# Shaping a nanobody against a nuclear transport factor 2 family protein

Target, a nuclear transport factor 2 family protein from Bacillota: MENKFEEKIKNRLHRAWEEWKPGYEDWIKWSDGLYAPDATIIAIGDEPQRFKDYQKSMKDQRDMFAMDMGAIENCVAEDKTVAISYKMYLTPNQTMGKLEAGKTITIKVTEFNTFAEIPGYDEPMVTRLELISNSL

Starting nanobody: EVQLVESGGGLVQAGGSLRLSCAASGSGNYFLRMGWYRQAPGKQRVVVASITSNGDLKYSNSVKGRFTISRDNAKNTVYLQMNSLKPEDTAVYYCWLSLTIYLKYWGQGTQVTVSS

A model of the two together, with the target as the first chain:
Amino acid sequence: MENKFEEKIKNRLHRAWEEWKPGYEDWIKWSDGLYAPDATIIAIGDEPQRFKDYQKSMKDQRDMFAMDMGAIENCVAEDKTVAISYKMYLTPNQTMGKLEAGKTITIKVTEFNTFAEIPGYDEPMVTRLELISNSL
Amino acid sequence: EVQLVESGGGLVQAGGSLRLSCAASGSGNYFLRMGWYRQAPGKQRVVVASITSNGDLKYSNSVKGRFTISRDNAKNTVYLQMNSLKPEDTAVYYCWLSLTIYLKYWGQGTQVTVSS
Repeated sequence: MENKFEEKIKNRLHRAWEEWKPGYEDWIKWSDGLYAPDATIIAIGDEPQRFKDYQKSMKDQRDMFAMDMGAIENCVAEDKTVAISYKMYLTPNQTMGKLEAGKTITIKVTEFNTFAEIPGYDEPMVTRLELISNSL
Repeated sequence: EVQLVESGGGLVQAGGSLRLSCAASGSGNYFLRMGWYRQAPGKQRVVVASITSNGDLKYSNSVKGRFTISRDNAKNTVYLQMNSLKPEDTAVYYCWLSLTIYLKYWGQGTQVTVSS
């Protein structure tokens, strides 16, 4: 049986997925509302980077790709961590080898989000995001 | 498709230097992050160094101060200057490139052997 915090962070993440927007400025606001100021992001097998540094790169990424996030397909919580799976849709705006301009590719993603209660925030915030995809 | 061509590996005496190169093609000049991993015989692959499109650098503790990662923005090429090489640095060195956090490409690897 899940505890109250596990239910709270599952619900928070489902709301985040409903509120997600593709535009850069909207995504910055969205991500500021979910990820703690010192949060880390990791593609599994890589070194962690600060989420704020990842945010800086997102403008260039959105210049190269249209991005759209699919619905949560699986969601499991334990303690302070929620594991979810979903699809990410990437559409290049220019041809890059076999990645054809305008042709959407589908990437299957699984990620682990570790939450914490942080003073000054009304809701739990993600402090650590780890992900893997079928294209890593 | 995106392709990575590595060069610069070889045999070197301890205390020596090598410079690895990795040229990316098929991505234009775009990347999110490029870097190097290494895998020693019988060991797991470990991170060596990386550089972001913004120029932020990261190094593993074992190479900090001895290795320098850099890039040529015009050619989408990353370099790893390896100084003060030790036998412990012997490994296959793999270049990698990510276009997004979801998409990563790998090179074939280049052997670096450091003899005592």

Numbering is sequential along each chain, and residues are the nanobody's unless assigned to the target.

The site combines hydrophobic strands (target F65, M88, L90, I107, V109, L131), a helical flank (target Y54, S57, Q61, M64) and loops around target D46 and G97. CDR3 covers the strands, while CDR1 meets the helical flank.

All structures and effects on binding come from computation, not experiment. Each mutant is made from and compared with the reference, the best design so far, and its changes are kept only if it does better.

## Mutant 1

Q: Up, down, or flat: binding after Y30D+Y102S+L103F?

A: Far down, as predicted. Originally, Y30 lies against the helical flank, Y102 against target M88, I107, V109 and L131, and L103 against target L90, I105 and I107. The mutant cannot be placed reliably, so lost aromatic packing is only a possible cause.

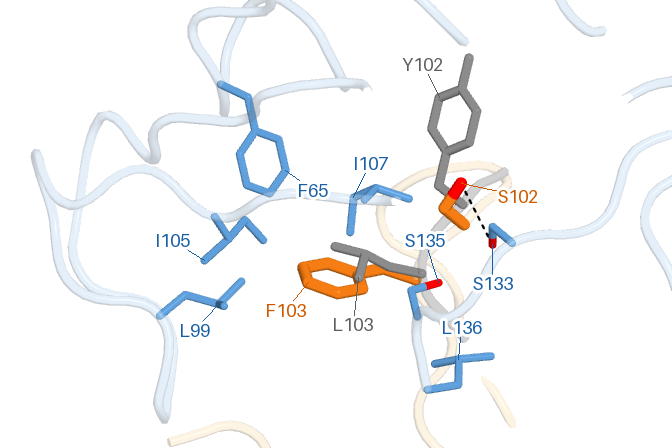
Y102S+L103F near target I105, I107 and S133, with old side chains gray, new ones orange and target residues blue. Here and below, any dashes link polar atoms that lie close in one sampled model; the description keeps to bonds found in a majority of the models.

## Mutant 2

Q: If L32W+R33K+W96F were made, would binding suffer?

A: No, predicted binding improves, and this becomes the reference. In CDR1, W32 keeps leucine's contact with target Q61, reaches target Y54 and hydrogen-bonds to target S57. K33 preserves a hydrogen bond to target Q49, and neither residue at 96 makes steady contact. Tryptophan's broad ring and NH donor plausibly help, though no change is isolated.

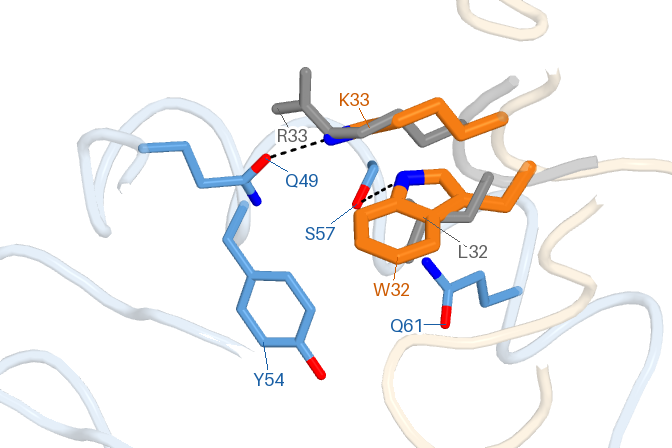
L32W+R33K with target Q49, Y54, S57 and Q61.

## Mutant 3

Q: In which direction does K58S+I101V push binding?

A: Downward, in the model. I101 in CDR3 nestles among target I41, A43, Y54 and L131, of which the shorter valine retains only Y54. S58 in CDR2 loses a glancing contact with target Q49. Looser packing may matter in this setting.

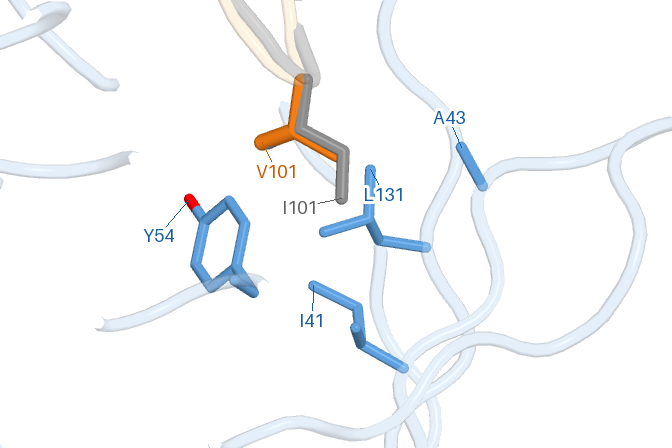
I101V with target I41, A43, Y54 and L131.

## Mutant 4

Q: What happens to binding when the nanobody carries Y30M+T100I+I101V+L103F?

A: It is predicted to deteriorate sharply. M30 only grazes target M64, I100 keeps threonine's partners, and V101 again packs less. F103 trades target I105 and I107 for target F65, L99 and L136, while Y102 loses its backbone hydrogen bond to target S133. CDR3 may be seated less well.

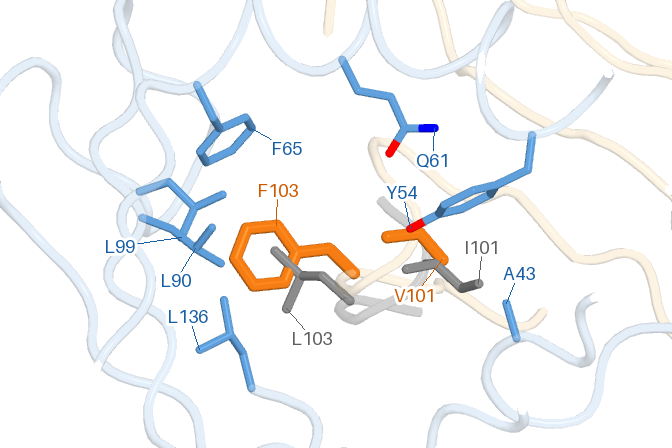
L103F+I101V with target Y54, F65, L90 and L136.

## Mutant 5

Q: What's Y102W+K104S likely to do to binding?

A: Diminish it, the model predicts. W102 touches more of the strands, but S104 gives up lysine's salt bridge to target D46 and backbone hydrogen bond to target S135. The larger ring apparently does not offset the losses.

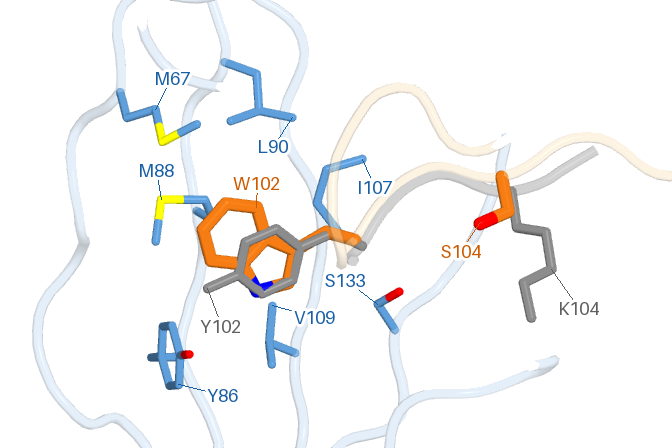
Y102W+K104S with target M67, M88, L90 and S133.

## Mutant 6

Q: Up, down, or flat: binding after F31W+N54G+K104N?

A: Down, by computation. W31 in CDR1 merely brushes target M64, and G54 in CDR2 drops a faint contact with target K56. Like serine, N104 loses target D46 and S135, suggesting that small polar side chains leave this position unanchored.

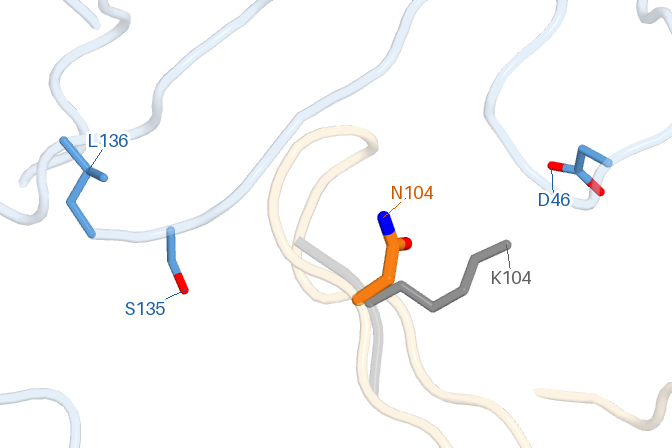
K104N with target D46, S135 and L136.

## Mutant 7

Q: If S53R+D56S+Y102F were made, would binding suffer?

A: Yes, it is expected to. F102 keeps the backbone hydrogen bond but loses target I107, while R53 and S56 in CDR2 find no firm partner. CDR1 also sheds contacts, so the missing hydroxyl cannot be singled out.

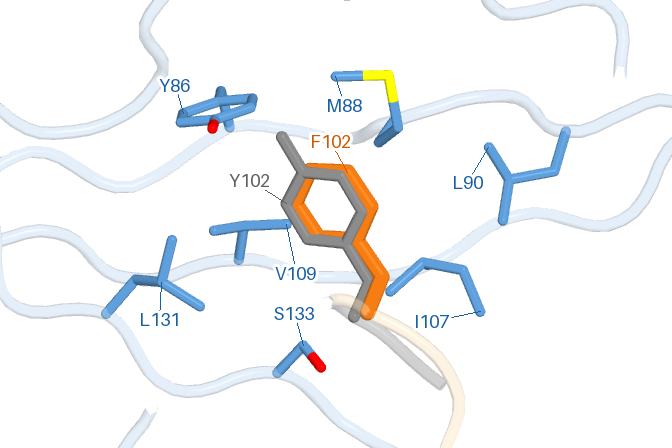
Y102F with target M88, I107, V109 and S133.

## Mutant 8

Q: In which direction does G26Q+T100V push binding?

A: Downward, in the prediction. Q26 in CDR1 retains the backbone hydrogen bond to target G97, and V100 rests on target Q61 and F65 as threonine does. The contacts do not explain the decline.

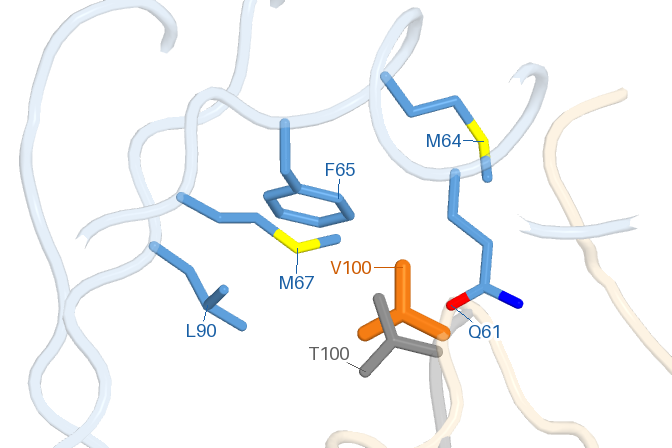
T100V with target Q61, F65 and M67.

## Mutant 9

Q: What happens to binding when the nanobody carries N54G+D56S?

A: Modelled binding deteriorates. Neither CDR2 position holds the target firmly before or after, yet W32 loses target Y54 and S57. The effect may be indirect, perhaps through loop shape.

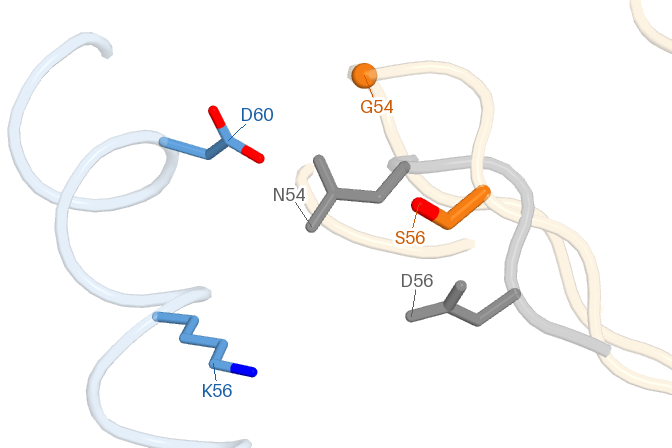
N54G+D56S with target K56 and D60.

## Mutant 10

Q: What's N54G+D56S+I101V+K104D likely to do to binding?

A: Diminish it greatly, the model predicts. V101 loses target I41 and A43, D104 loses target D46 and S135, and the nanobody shifts. Replacing the positive partner of target D46 with a negative charge may add repulsion to the already unfavorable CDR2 pair.

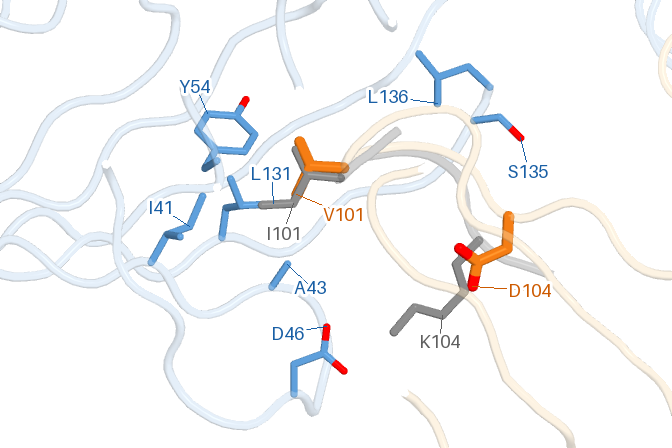
I101V+K104D with target D46, Y54, L131 and S135.

## Mutant 11

Q: Up, down, or flat: binding after Y30K+T100E+Y102P?

A: Predicted binding is far down, and no dependable placement emerges. Charges arrive where the reference contacts target M64 and F65, and proline removes both the ring and the backbone NH at 102. Any of these could be responsible.

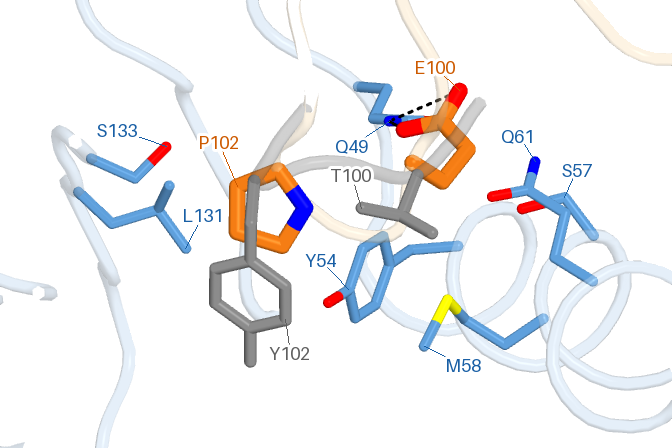
Y102P+T100E with target Y54, Q61, L131 and S133.

## Mutant 12

Q: If G26R+S27R+I101L were made, would binding suffer?

A: Yes, computed binding falls. L101 keeps isoleucine's packing partners, but neither CDR1 arginine engages, and the backbone hydrogen bond to target G97 disappears. Bulky positive side chains may sit poorly near target K98.

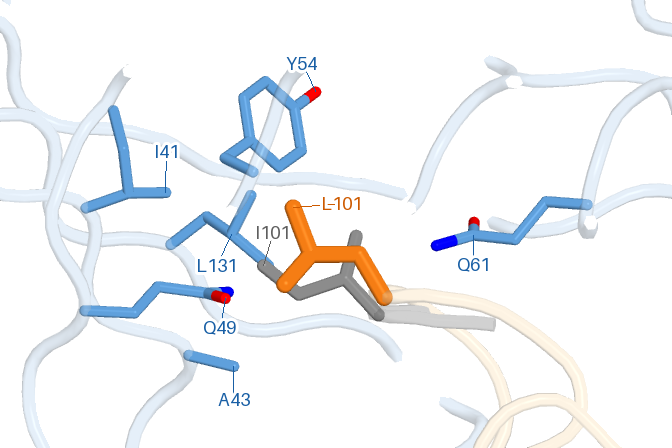
I101L with target I41, A43, Y54 and L131.

## Mutant 13

Q: In which direction does S27V+L99M push binding?

A: Upward, in the model, making this the reference. M99 in CDR3 keeps target F65 and adds target M96, which V27 skims. G26 moves its backbone hydrogen bond from target G97 to target K98. Methionine's flexible length may help bridge strand and loop.

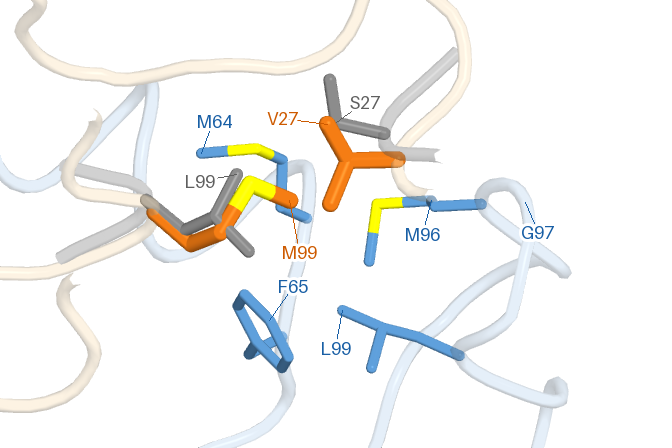
L99M+S27V with target F65, M96, G97 and L99.

## Mutant 14

Q: What happens to binding when the nanobody carries N29G+S98A+I101V+K104H?

A: Predicted binding improves, and this becomes the reference. A98 and H104 both gain packing against target I44, and H104 hydrogen-bonds to target S133. The salt bridge to target D46 passes from K104 to K33. Position 29 stays unengaged and V101 loses target I41 and A43, so valine may simply be tolerated amid the gains.

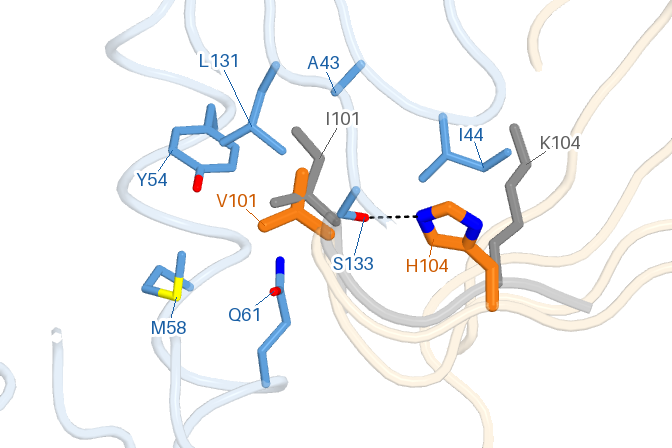
I101V+K104H with target I44, Y54, L131 and S133.

## Mutant 15

Q: What's T52S+K58S+M99L likely to do to binding?

A: Diminish it, by prediction. Leucine keeps target F65 but loses target M96 and L99, again suggesting that methionine's reach matters. Neither CDR2 serine engages, but N54 loses its hydrogen bond to target D60, so they may share the blame.

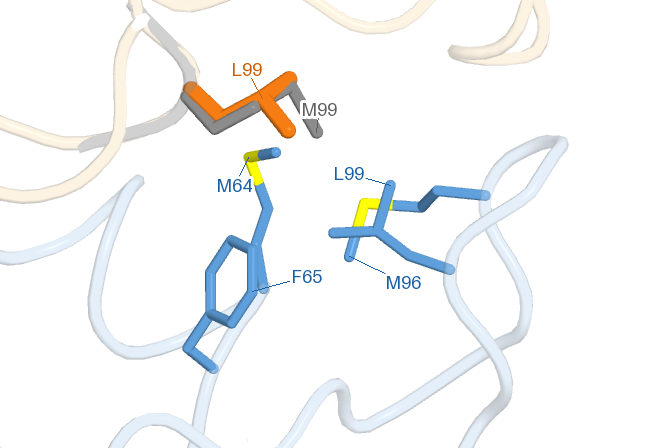
M99L with target F65, M96 and L99.

## Mutant 16

Q: Up, down, or flat: binding after G28Q+V101I+Y102I+L103Y?

A: Down, as modelled. Q28, I101 and Y103 each add packing, but I102 loses target M67, L90 and L131, and framework Y37 loses its contact with target I44 and hydrogen bond to target G45. These losses seem to outweigh the gains.

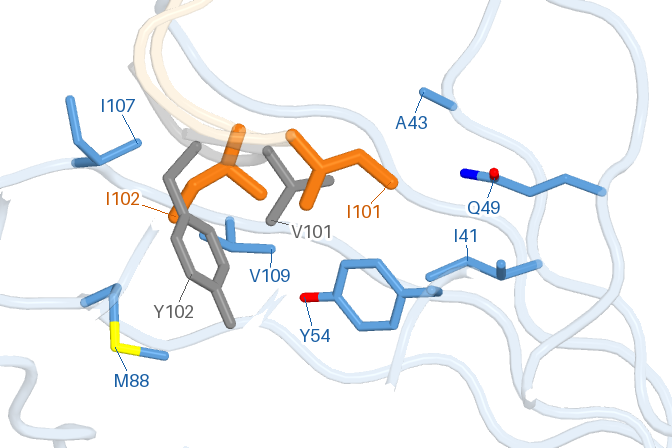
Y102I+V101I with target I41, Y54, M88 and I107.

## The resulting design

Mutant 14 is the best overall, with predicted binding far better than the start. It carries S27V+N29G+L32W+R33K+W96F+S98A+L99M+I101V+K104H.

Its sequence: EVQLVESGGGLVQAGGSLRLSCAASGVGGYFWKMGWYRQAPGKQRVVVASITSNGDLKYSNSVKGRFTISRDNAKNTVYLQMNSLKPEDTAVYYCFLAMTVYLHYWGQGTQVTVSS

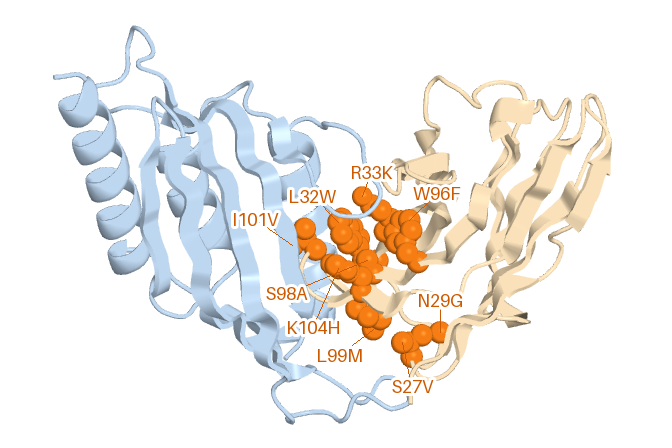
The final complex, with the target pale blue, the nanobody pale orange and side chains that differ from the start as orange spheres.

## What this target wants

Because changes come in groups, preferences at single positions are inferences. The predictions favor a largely hydrophobic CDR3: flexible M99 spanning target F65 and M96, T100 beside target Q61, an aliphatic residue at 101 against target Y54, and L103 on target L90 and I107. Y102 spreads across the strands, its backbone bonded to target S133.

Around this core, they favor aromatic Y30 and W32 along the helical flank, positive K33 opposite target D46, and Y37, F96, A98 and H104 gathered on target I44.

They disfavor combinations that replace Y30, T100, Y102 or L103, put a small polar or acidic residue at 104, place arginines at 26 and 27, or pair N54G with D56S.